How does a small protein grip a sheet of aromatic side chains? The target, a DUF1579 family protein from Chloroflexota, offers strands rich in tryptophan, with charged and polar groups around them. A binder has to cover the greasy rings while accommodating those neighbours, which pay a price when they are shut away from water.

The target sequence, possibly one domain of the protein: MIEHESNLSPSSPTSQEESASNVLPPARQFDFWLGEWDLTWADGGRGTNSIQAILDGHVILENFDADPAGSFRGMSFSVYDPAQNQWQQTWVDNQGGYLDLVGTYQNDTMILTRQAMTAGKAVMQRMIFYNISTSQLDWDWQRSEDEGRTWKTLWHIHYQRKSSPEKQA

The starting design, a 65-residue minibinder: MAEETEFEREFRELVEEAVDNGEIVIDEEGNIQITDPDLKEKLSDDYFGYVPRLESVIRRRRERR

Structure prediction before any mutation:
């Protein structure tokens, strides 16, 4: 358990350069999210997400916008906490939503979780970023009613990185 | 069709029934109004981000007509 000194990499049997990229400083574990994205979800749903590093790189700012423009808009701030070795995010939106989440990046997956109350019942809610590549990722919003033992996906969003304007011209 | 999950189907059916029953109304500008406060509370409590899901279900339903 303790001898995996390159633990930032997946538990790959080889310590090659491919796995060495997972040794990014923890504060850069969310860098995969930076950029401009086209979003799709069920029933032909579409939107965009713009993810920027602000405040000298200490904060990741999200600007989420669903089609039709202005119908649902949200923002989040994500910050790495080195003292607890965890990520923190707060989300707000134009429906008055306010969420606080914490979590970690492991096995090429970012998971942020919160405790919540639904109809007087304690639940857990989480977002999970997975299937992460340079051009794509998947994102699920999930709920657990059994303290994290099982999870139901309530919303799945596919992210596709936007093409560079230079290549589109 | 092959990728519609049970949660996607359940949500779509909830929305379509609510539209049929007048619990969700769509104005001429396409803005969604939830007229039933119990439904609004349920959606807010159970379905983070429900608004864009409603938008997509309703838009697809209208395009099929």
């Amino acid at each position: 358990m303790i001898e995996h000194e390159s633990n930032l990499s997946p538990s790959s049997p080889t310590s090659q350069e491919e796995s060495a990229s997972n040794v990014l400083p923890p504060a850069r574990q969310f860098d995969f999210w930076l950029g401009e994205w086209d979003l799709t979800w069920a029933d032909g749903g579409r939107g965009t997400n713009s993810i920027q590093a602000i405040l000298d790189g200490h904060v990741i700012l999200e600007n989420f916008d669903a089609d039709p423009a202005g119908s649902f808009r949200g923002m989040s701030f994500s910050v790495y906490d080195p003292a607890q070795n965890q990520w923190q995010q707060t989300w707000v939106d134009n429906q008055g939503g306010y969420l606080d989440l914490v979590g970690t990046y492991q096995n090429d997956t970012m998971i942020l979780t919160r405790q919540a109350m639904t109809a007087g019942k304690a639940v857990m809610q989480r977002m999970i970023f997975y299937n992460i590549s340079t051009s794509q990722l998947d994102w699920d919003w999930q709920r657990s009613e059994d303290e994290g033992r099982t999870w139901k996906t309530l919303w799945h969003i596919h992210y596709q990185r936007k093409s560079s304007p230079e290549k589109q011209a | 069709m092959a990728e519609e999950t049970e949660f996607e189907r359940e949500f779509r059916e909830l929305v379509e029934e609510a539209v049929d029953n007048g619990e969700i109304v769509i104005d001429e500008e396409g803005n969604i109004q939830i007229t039933d406060p119990d439904l609004k509370e349920k959606l807010s409590d159970d379905y983070f981000g429900y608004v864009p899901r409603l938008e997509s279900v309703i838009r697809r339903r209208r395009e099929r007509r």

All structures and binding effects here are computed estimates, and only experiments could confirm them. Each round changes the baseline, the best design so far, and is compared with it. Changed positions always belong to the binder.

## Round 1: positions 8 and 52

E8, in the binder's first helix, rests on the target's A42, and P52, in the third, sits against the target's W41, A66, F72 and W155. What is the verdict on E to Q at position 8 with P to R at position 52?

Highly detrimental, by prediction. The binder has no reliable placement, so there are no new contacts to read. A long, charged arginine among aromatic rings is a plausible cause, though the two changes cannot be separated.

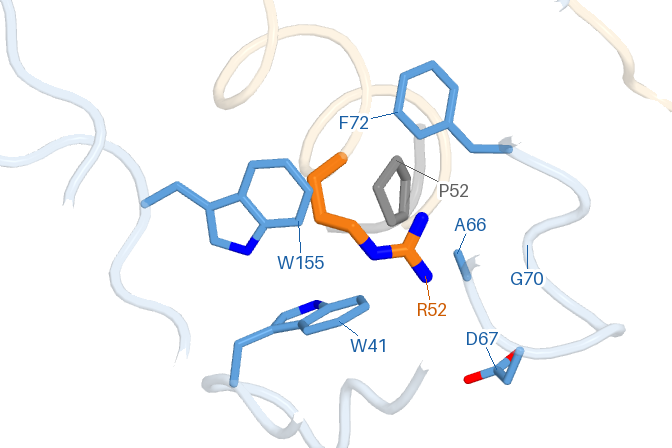
P to R at position 52 near the target's W41, A66, F72 and W155, with the old side chain gray, the new one orange and target residues blue. Throughout, dashed lines are the polar contacts of just the one model drawn; a bond that most other predictions lack is treated as absent in the text.

## Round 2: position 56

S56, in the third helix, hydrogen-bonds to the target's W41 and lies against its D43. Does S to R at position 56 make a stronger binder than the baseline?

No, it is predicted to be weaker. The arginine touches the target's D43 and G44 and hydrogen-bonds to the D43 backbone, but forms no salt bridge. The bond to W41 goes, and the binder's P52 leaves the target's W155. The spot may be too tight for so long a side chain.

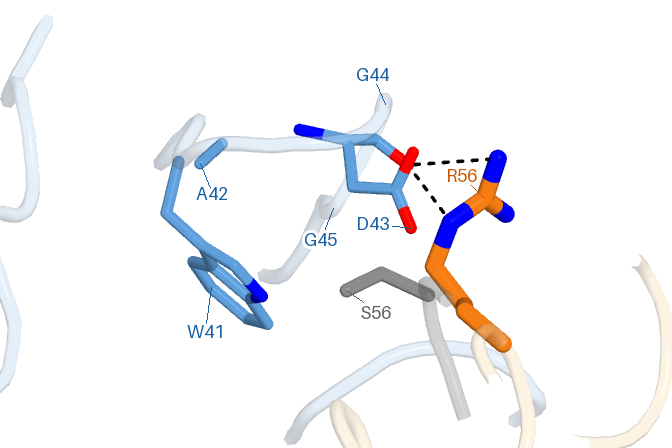
S to R at position 56, beside the target's W41, D43 and G44.

## Round 3: positions 46 and 56

D46, in the second helix, holds the target's R143 through a salt bridge and a backbone hydrogen bond, while S56 still meets the target's W41 and D43. Does D to N at position 46 with S to A at position 56 do anything to binding?

Yes, it strengthens predicted binding, and both changes enter the baseline. N46 keeps only the backbone bond, and A56 keeps only the contact with D43. Perhaps the lost polar interactions barely repaid the cost of shedding water, but neither change can claim the gain alone.

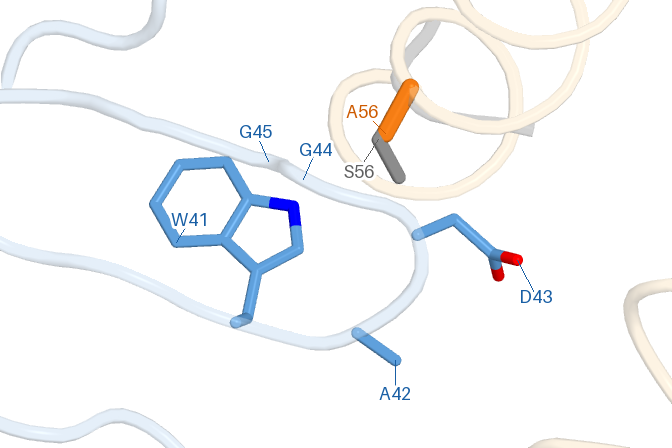
S to A at position 56, beside the target's W41 and D43.

## Round 4: positions 45 and 56

D45, in the second helix, grazes the target's T118 and A119, and A56 rests on its D43. What is the verdict on D to R at position 45 with A to E at position 56?

The prediction is severely detrimental, and the model finds no convincing arrangement for the complex. Glutamate would bring bulk and a like charge to the target's D43, and arginine might be repelled by its R143. Either could contribute.

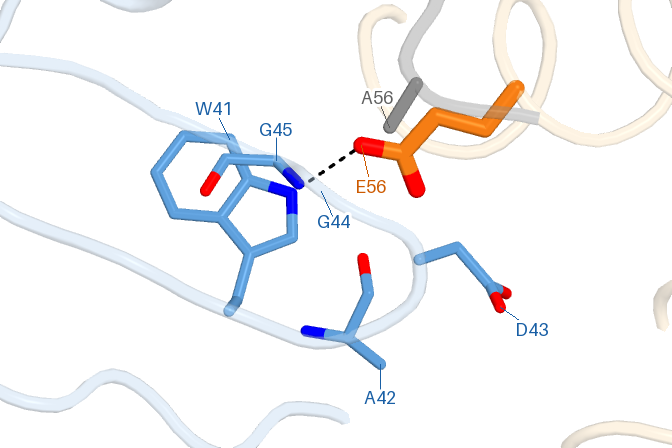
A to E at position 56, near the target's W41, D43 and G44.

## Round 5: position 52

In this baseline, P52 lies against the target's W41, A66, F72 and W155, with a backbone hydrogen bond to W41. Is the variant with P to A at position 52 a stronger binder?

Yes, it is computed to be stronger, and it becomes the baseline. Alanine loses A66 and the hydrogen bond but keeps the aromatic neighbours, and the binder's F48 gains contact with the target's W139. A compact, helix-friendly residue probably lets this region settle more closely.

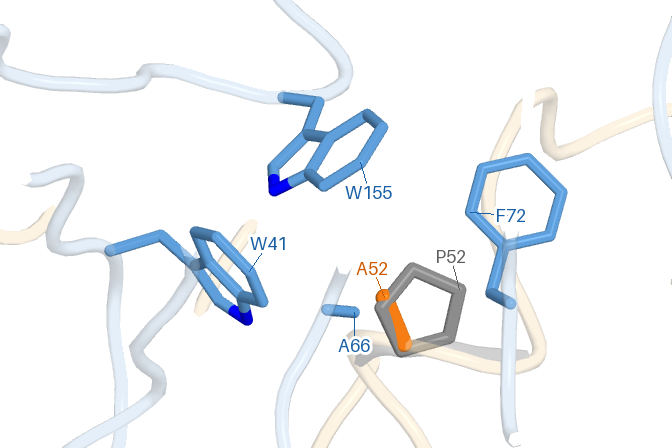
P to A at position 52, among the target's W41, A66, F72 and W155.

## Round 6: positions 48 and 52

F48, on a binder loop, nestles among the target's W91, L99, W139, W141 and W155, while A52 meets its W41, F72 and W155. Does F to I at position 48 with A to F at position 52 affect binding at all?

Yes, it greatly weakens modelled binding. The binder shifts: I48 reaches F72 but loses W139 and W155, and F52 leaves W155 while reaching A66, S71 and Q95. The salt bridge between the binder's R12 and the target's D43 also breaks. Both positions remain hydrophobic, so shape is the likely problem.

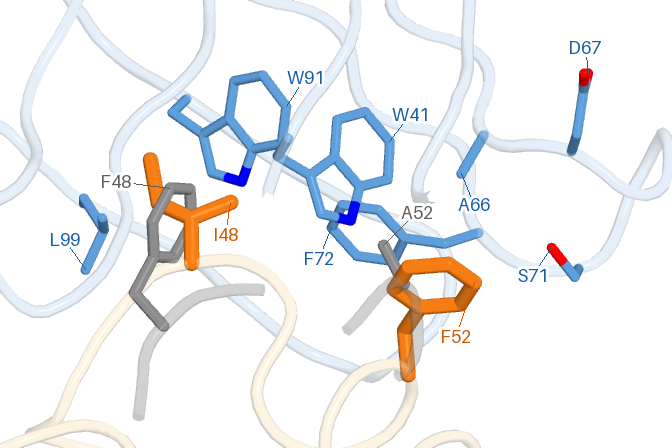
F to I at position 48 and A to F at position 52, with the target's W41, A66, F72, W91 and L99.

## Round 7: positions 48 and 60

F48 occupies that tryptophan-lined pocket, and R60, in the third helix, forms a salt bridge with the target's D43. What is the verdict on F to Y at position 48 with R to N at position 60?

Detrimental, the prediction says. Y48 keeps the pocket contacts and adds a hydrogen bond to the target's W91, while N60 touches D43 without a salt bridge. Burying a hydroxyl, losing the charge pair, or both may outweigh the new bond.

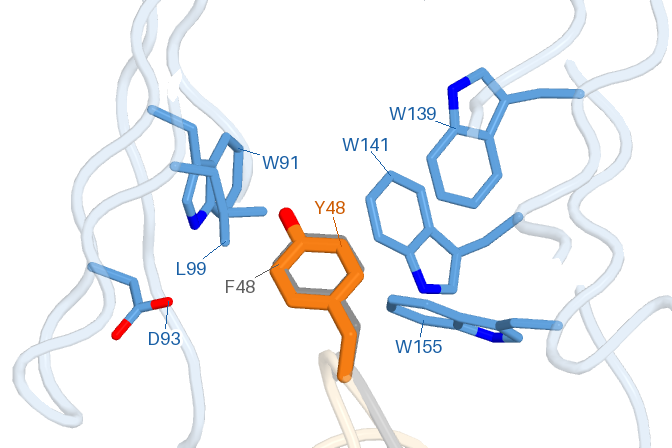
F to Y at position 48, among the target's W91, L99, W139, W141 and W155.

## Round 8: positions 48 and 50

Near F48 and its pocket, Y50 of the third helix just brushes the target's Q95. Do F to M at position 48 and Y to F at position 50 give a stronger binder than the baseline?

No, the expected binding is weaker. M48 keeps the tryptophans but loses the target's L99, and F50 makes no lasting contact. Flexible methionine may fill the pocket less well than a flat ring, although the missing hydroxyl at position 50 could also matter.

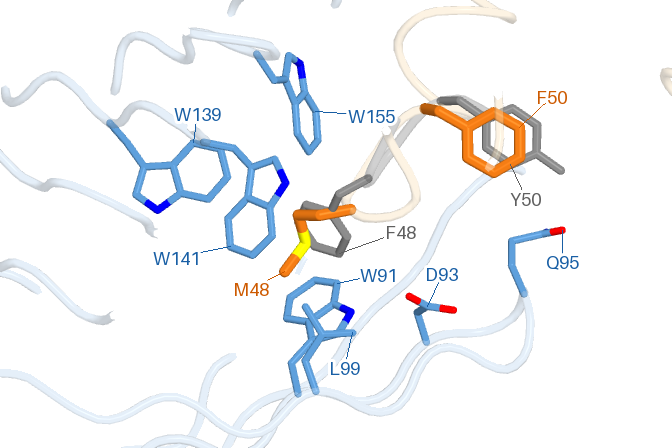
F to M at position 48 and Y to F at position 50, with the target's W91, Q95, L99, W139, W141 and W155.

## Round 9: positions 2 and 7

A2, near the binder's N-terminus, has no stable contact, and F7, in the first helix, lies along the target's K152, T153 and L154. Does A to V at position 2 with F to Y at position 7 do anything to binding?

Yes, the model predicts stronger binding, and both changes are carried forward. V2 reaches the target's H156, Y7 keeps K152 and L154, and the binder's E8 gains contact with the target's W155. Valine may add useful nonpolar surface, and tyrosine may suit a partly polar strand; their shares are unknown.

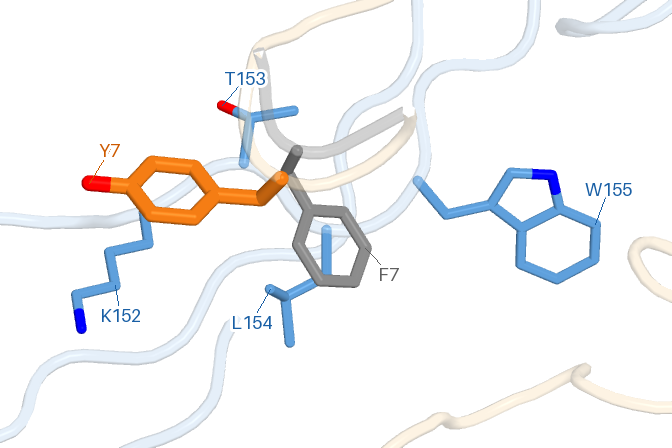
F to Y at position 7, alongside the target's K152, T153, L154 and W155.

## Round 10: position 45

D45 now only skims the target's T118. What is the verdict on D to E at position 45?

Neutral in the prediction, so the baseline keeps aspartate. Glutamate makes only faint contact with the target's T118 and A119. At this fringe, extra length with the same charge seems to matter little.

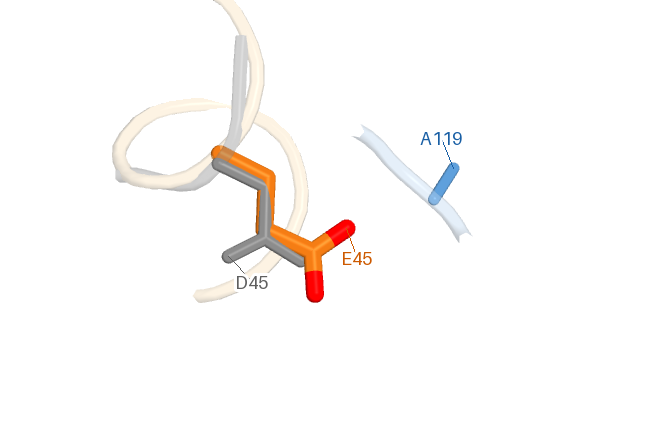
D to E at position 45, near the target's A119.

## Round 11: positions 12 and 55

R12, in the first helix, forms a salt bridge with the target's D43, and E55, in the third, rests on its P68 and S71. Is the design with R to L at position 12 and E to K at position 55 a stronger binder?

No, it is predicted to be far weaker. L12 has no steady contact, K55 keeps only S71, and the binder's E8 comes off the target's W155. The lost salt bridge is a reasonable suspect, but so is the charge reversal at position 55.

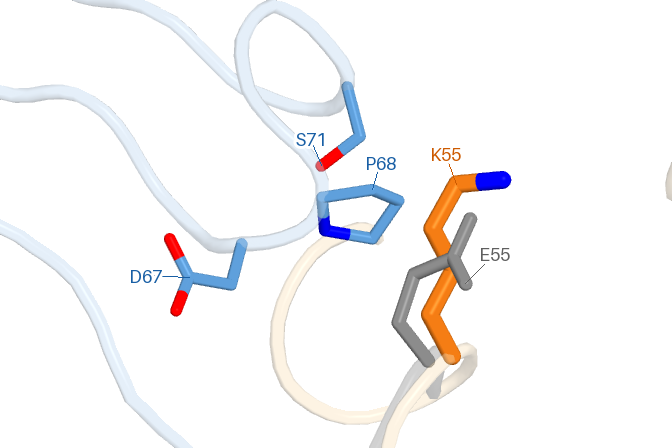
E to K at position 55, beside the target's D67, P68 and S71.

## Round 12: position 8

E8 lies against the target's W155 and hydrogen-bonds to the backbone of its H156. Does E to R at position 8 have any effect on binding?

Yes, it weakens computed binding. Arginine trades both contacts for the target's A42, and the binder's T5 loses its hold on the target's T153. The binder's Y7 and E10 gain contacts, apparently without compensating. Glutamate probably helps align the helix by accepting a backbone hydrogen bond, which arginine's side chain cannot do.

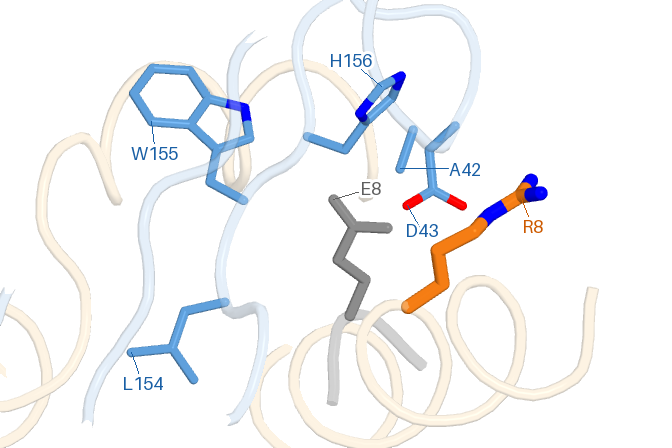
E to R at position 8, near the target's A42, W155 and H156.

## Round 13: positions 53 and 59

In the third helix, R53 lies on the target's W155 and hydrogen-bonds to its L154 backbone, while R59 has no regular contact. What is the verdict on R to S at position 53 with R to F at position 59?

The modelled effect is detrimental. S53 only grazes the target's W41 and W155, and F59 finds no partner. The binder's D45 gains a salt bridge to the target's R143, but N46 loses its bond there. Serine is probably too short to replace arginine, though position 59 may contribute.

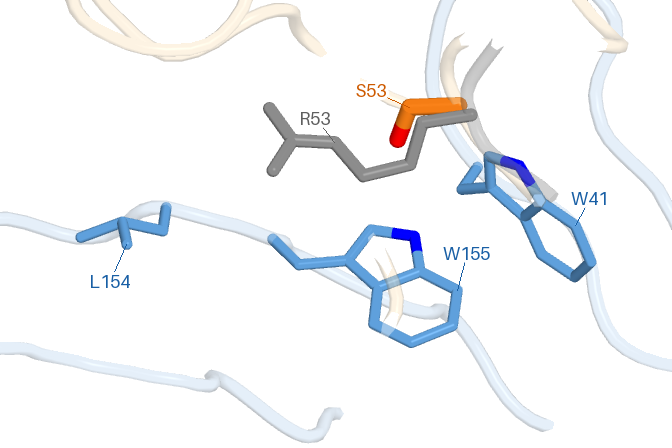
R to S at position 53, near the target's W41, L154 and W155.

## Round 14: positions 50 and 53

Y50 lightly touches the target's Q95, and R53 holds its L154 and W155. Does Y to S at position 50 with R to Q at position 53 make a stronger binder than the baseline?

No, a much weaker one is predicted. S50 loses its faint contact, yet Q53 preserves both the hydrogen bond and the packing, so the contacts do not explain the drop. Tyrosine might support the binder's fold, or arginine's charge might matter against the tryptophan ring.

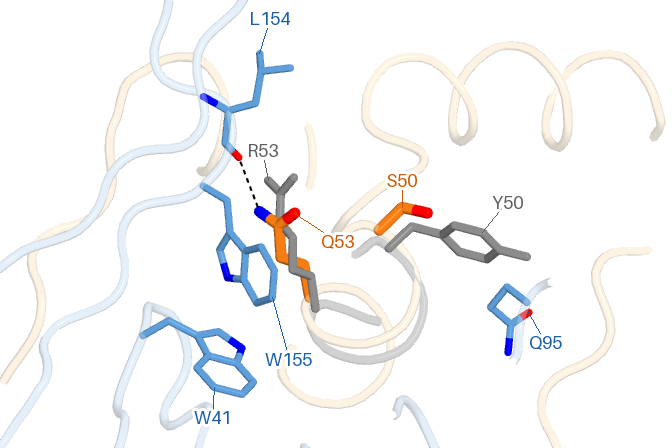
R to Q at position 53 and Y to S at position 50, with the target's W41, Q95, L154 and W155.

## Round 15: positions 45 and 47

D45 skims the target's T118, and Y47, in the loop beside F48, has no persistent contact. Does D to E at position 45 with Y to P at position 47 alter binding at all?

Yes, it sharply weakens predicted binding. E45 stays peripheral and P47 stays clear of the target, but the binder's N46, V51 and E8 lose the target's R143, F72 and W155, respectively. Since glutamate alone is neutral in round 10, suspicion falls on proline, which may distort the loop.

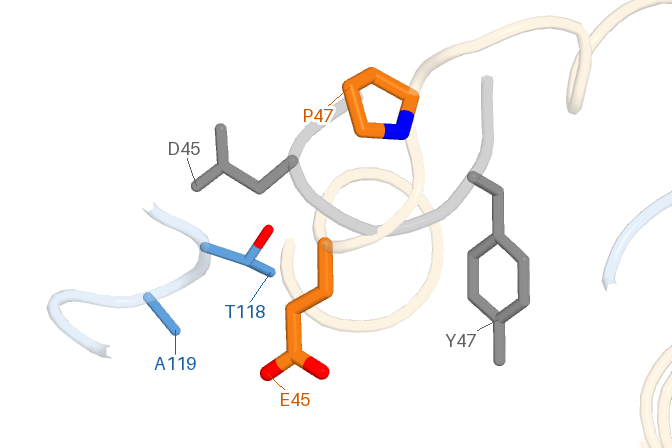
D to E at position 45 and Y to P at position 47, near the target's T118 and A119.

## Round 16: positions 8 and 53

E8 and R53 both rest on the target's W155, bonding to the backbone at its H156 and L154, respectively. What is the verdict on E to F at position 8 with R to A at position 53?

Strongly detrimental, as computed. The binder moves, F8 lands on the target's L154, A53 loses contact, and the binder's A52 leaves the target's W41. Neither new side chain can hydrogen-bond, which likely loosens the grip on this strand.

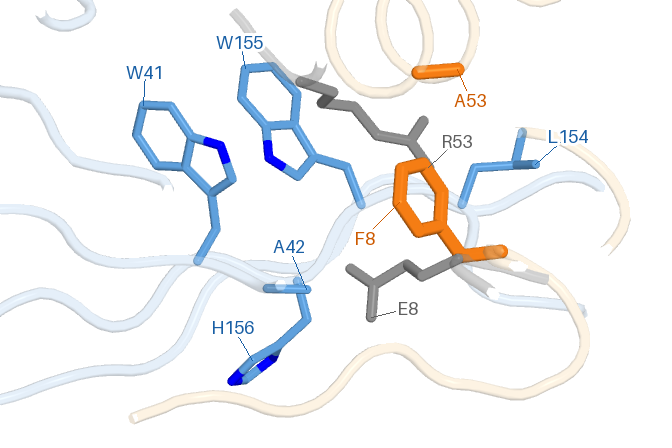
E to F at position 8 and R to A at position 53, with the target's W41, L154, W155 and H156.

## What does this target want?

The best design comes from round 9, with a confidently modelled interface and far better predicted binding than the start. It carries A to V at position 2, F to Y at position 7, D to N at position 46, P to A at position 52 and S to A at position 56.

Its sequence: MVEETEYEREFRELVEEAVDNGEIVIDEEGNIQITDPDLKEKLSDNYFGYVARLEAVIRRRRERR

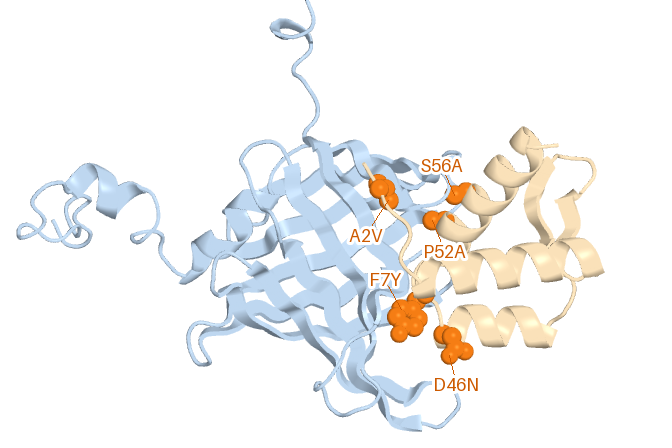
The whole final complex, with the target pale blue, the binder pale orange and side chains that differ from the start as orange spheres.

At the centre, the predictions favor phenylalanine at binder position 48 in the tryptophan pocket, alanine at 52 against the target's W41, F72 and W155, and a small residue at 56 beside its D43. Around that core, they favor the binder's E8 and R53 gripping the backbone on either side of the target's W155, and its R12 and R60 pairing with the target's D43. The best design also has the binder's V2 and Y7 along the W155 strand and N46 at the target's R143. Much of this rests on paired changes; only positions 8, 45, 52 and 56 are varied alone.

The predictions argue against bulky or charged residues at binder positions 52 and 56, arginine at 8, short side chains at 53 and proline at 47. They also suggest care with the binder's Y47 and Y50, which hardly meet the target but may hold the contacting residues in place.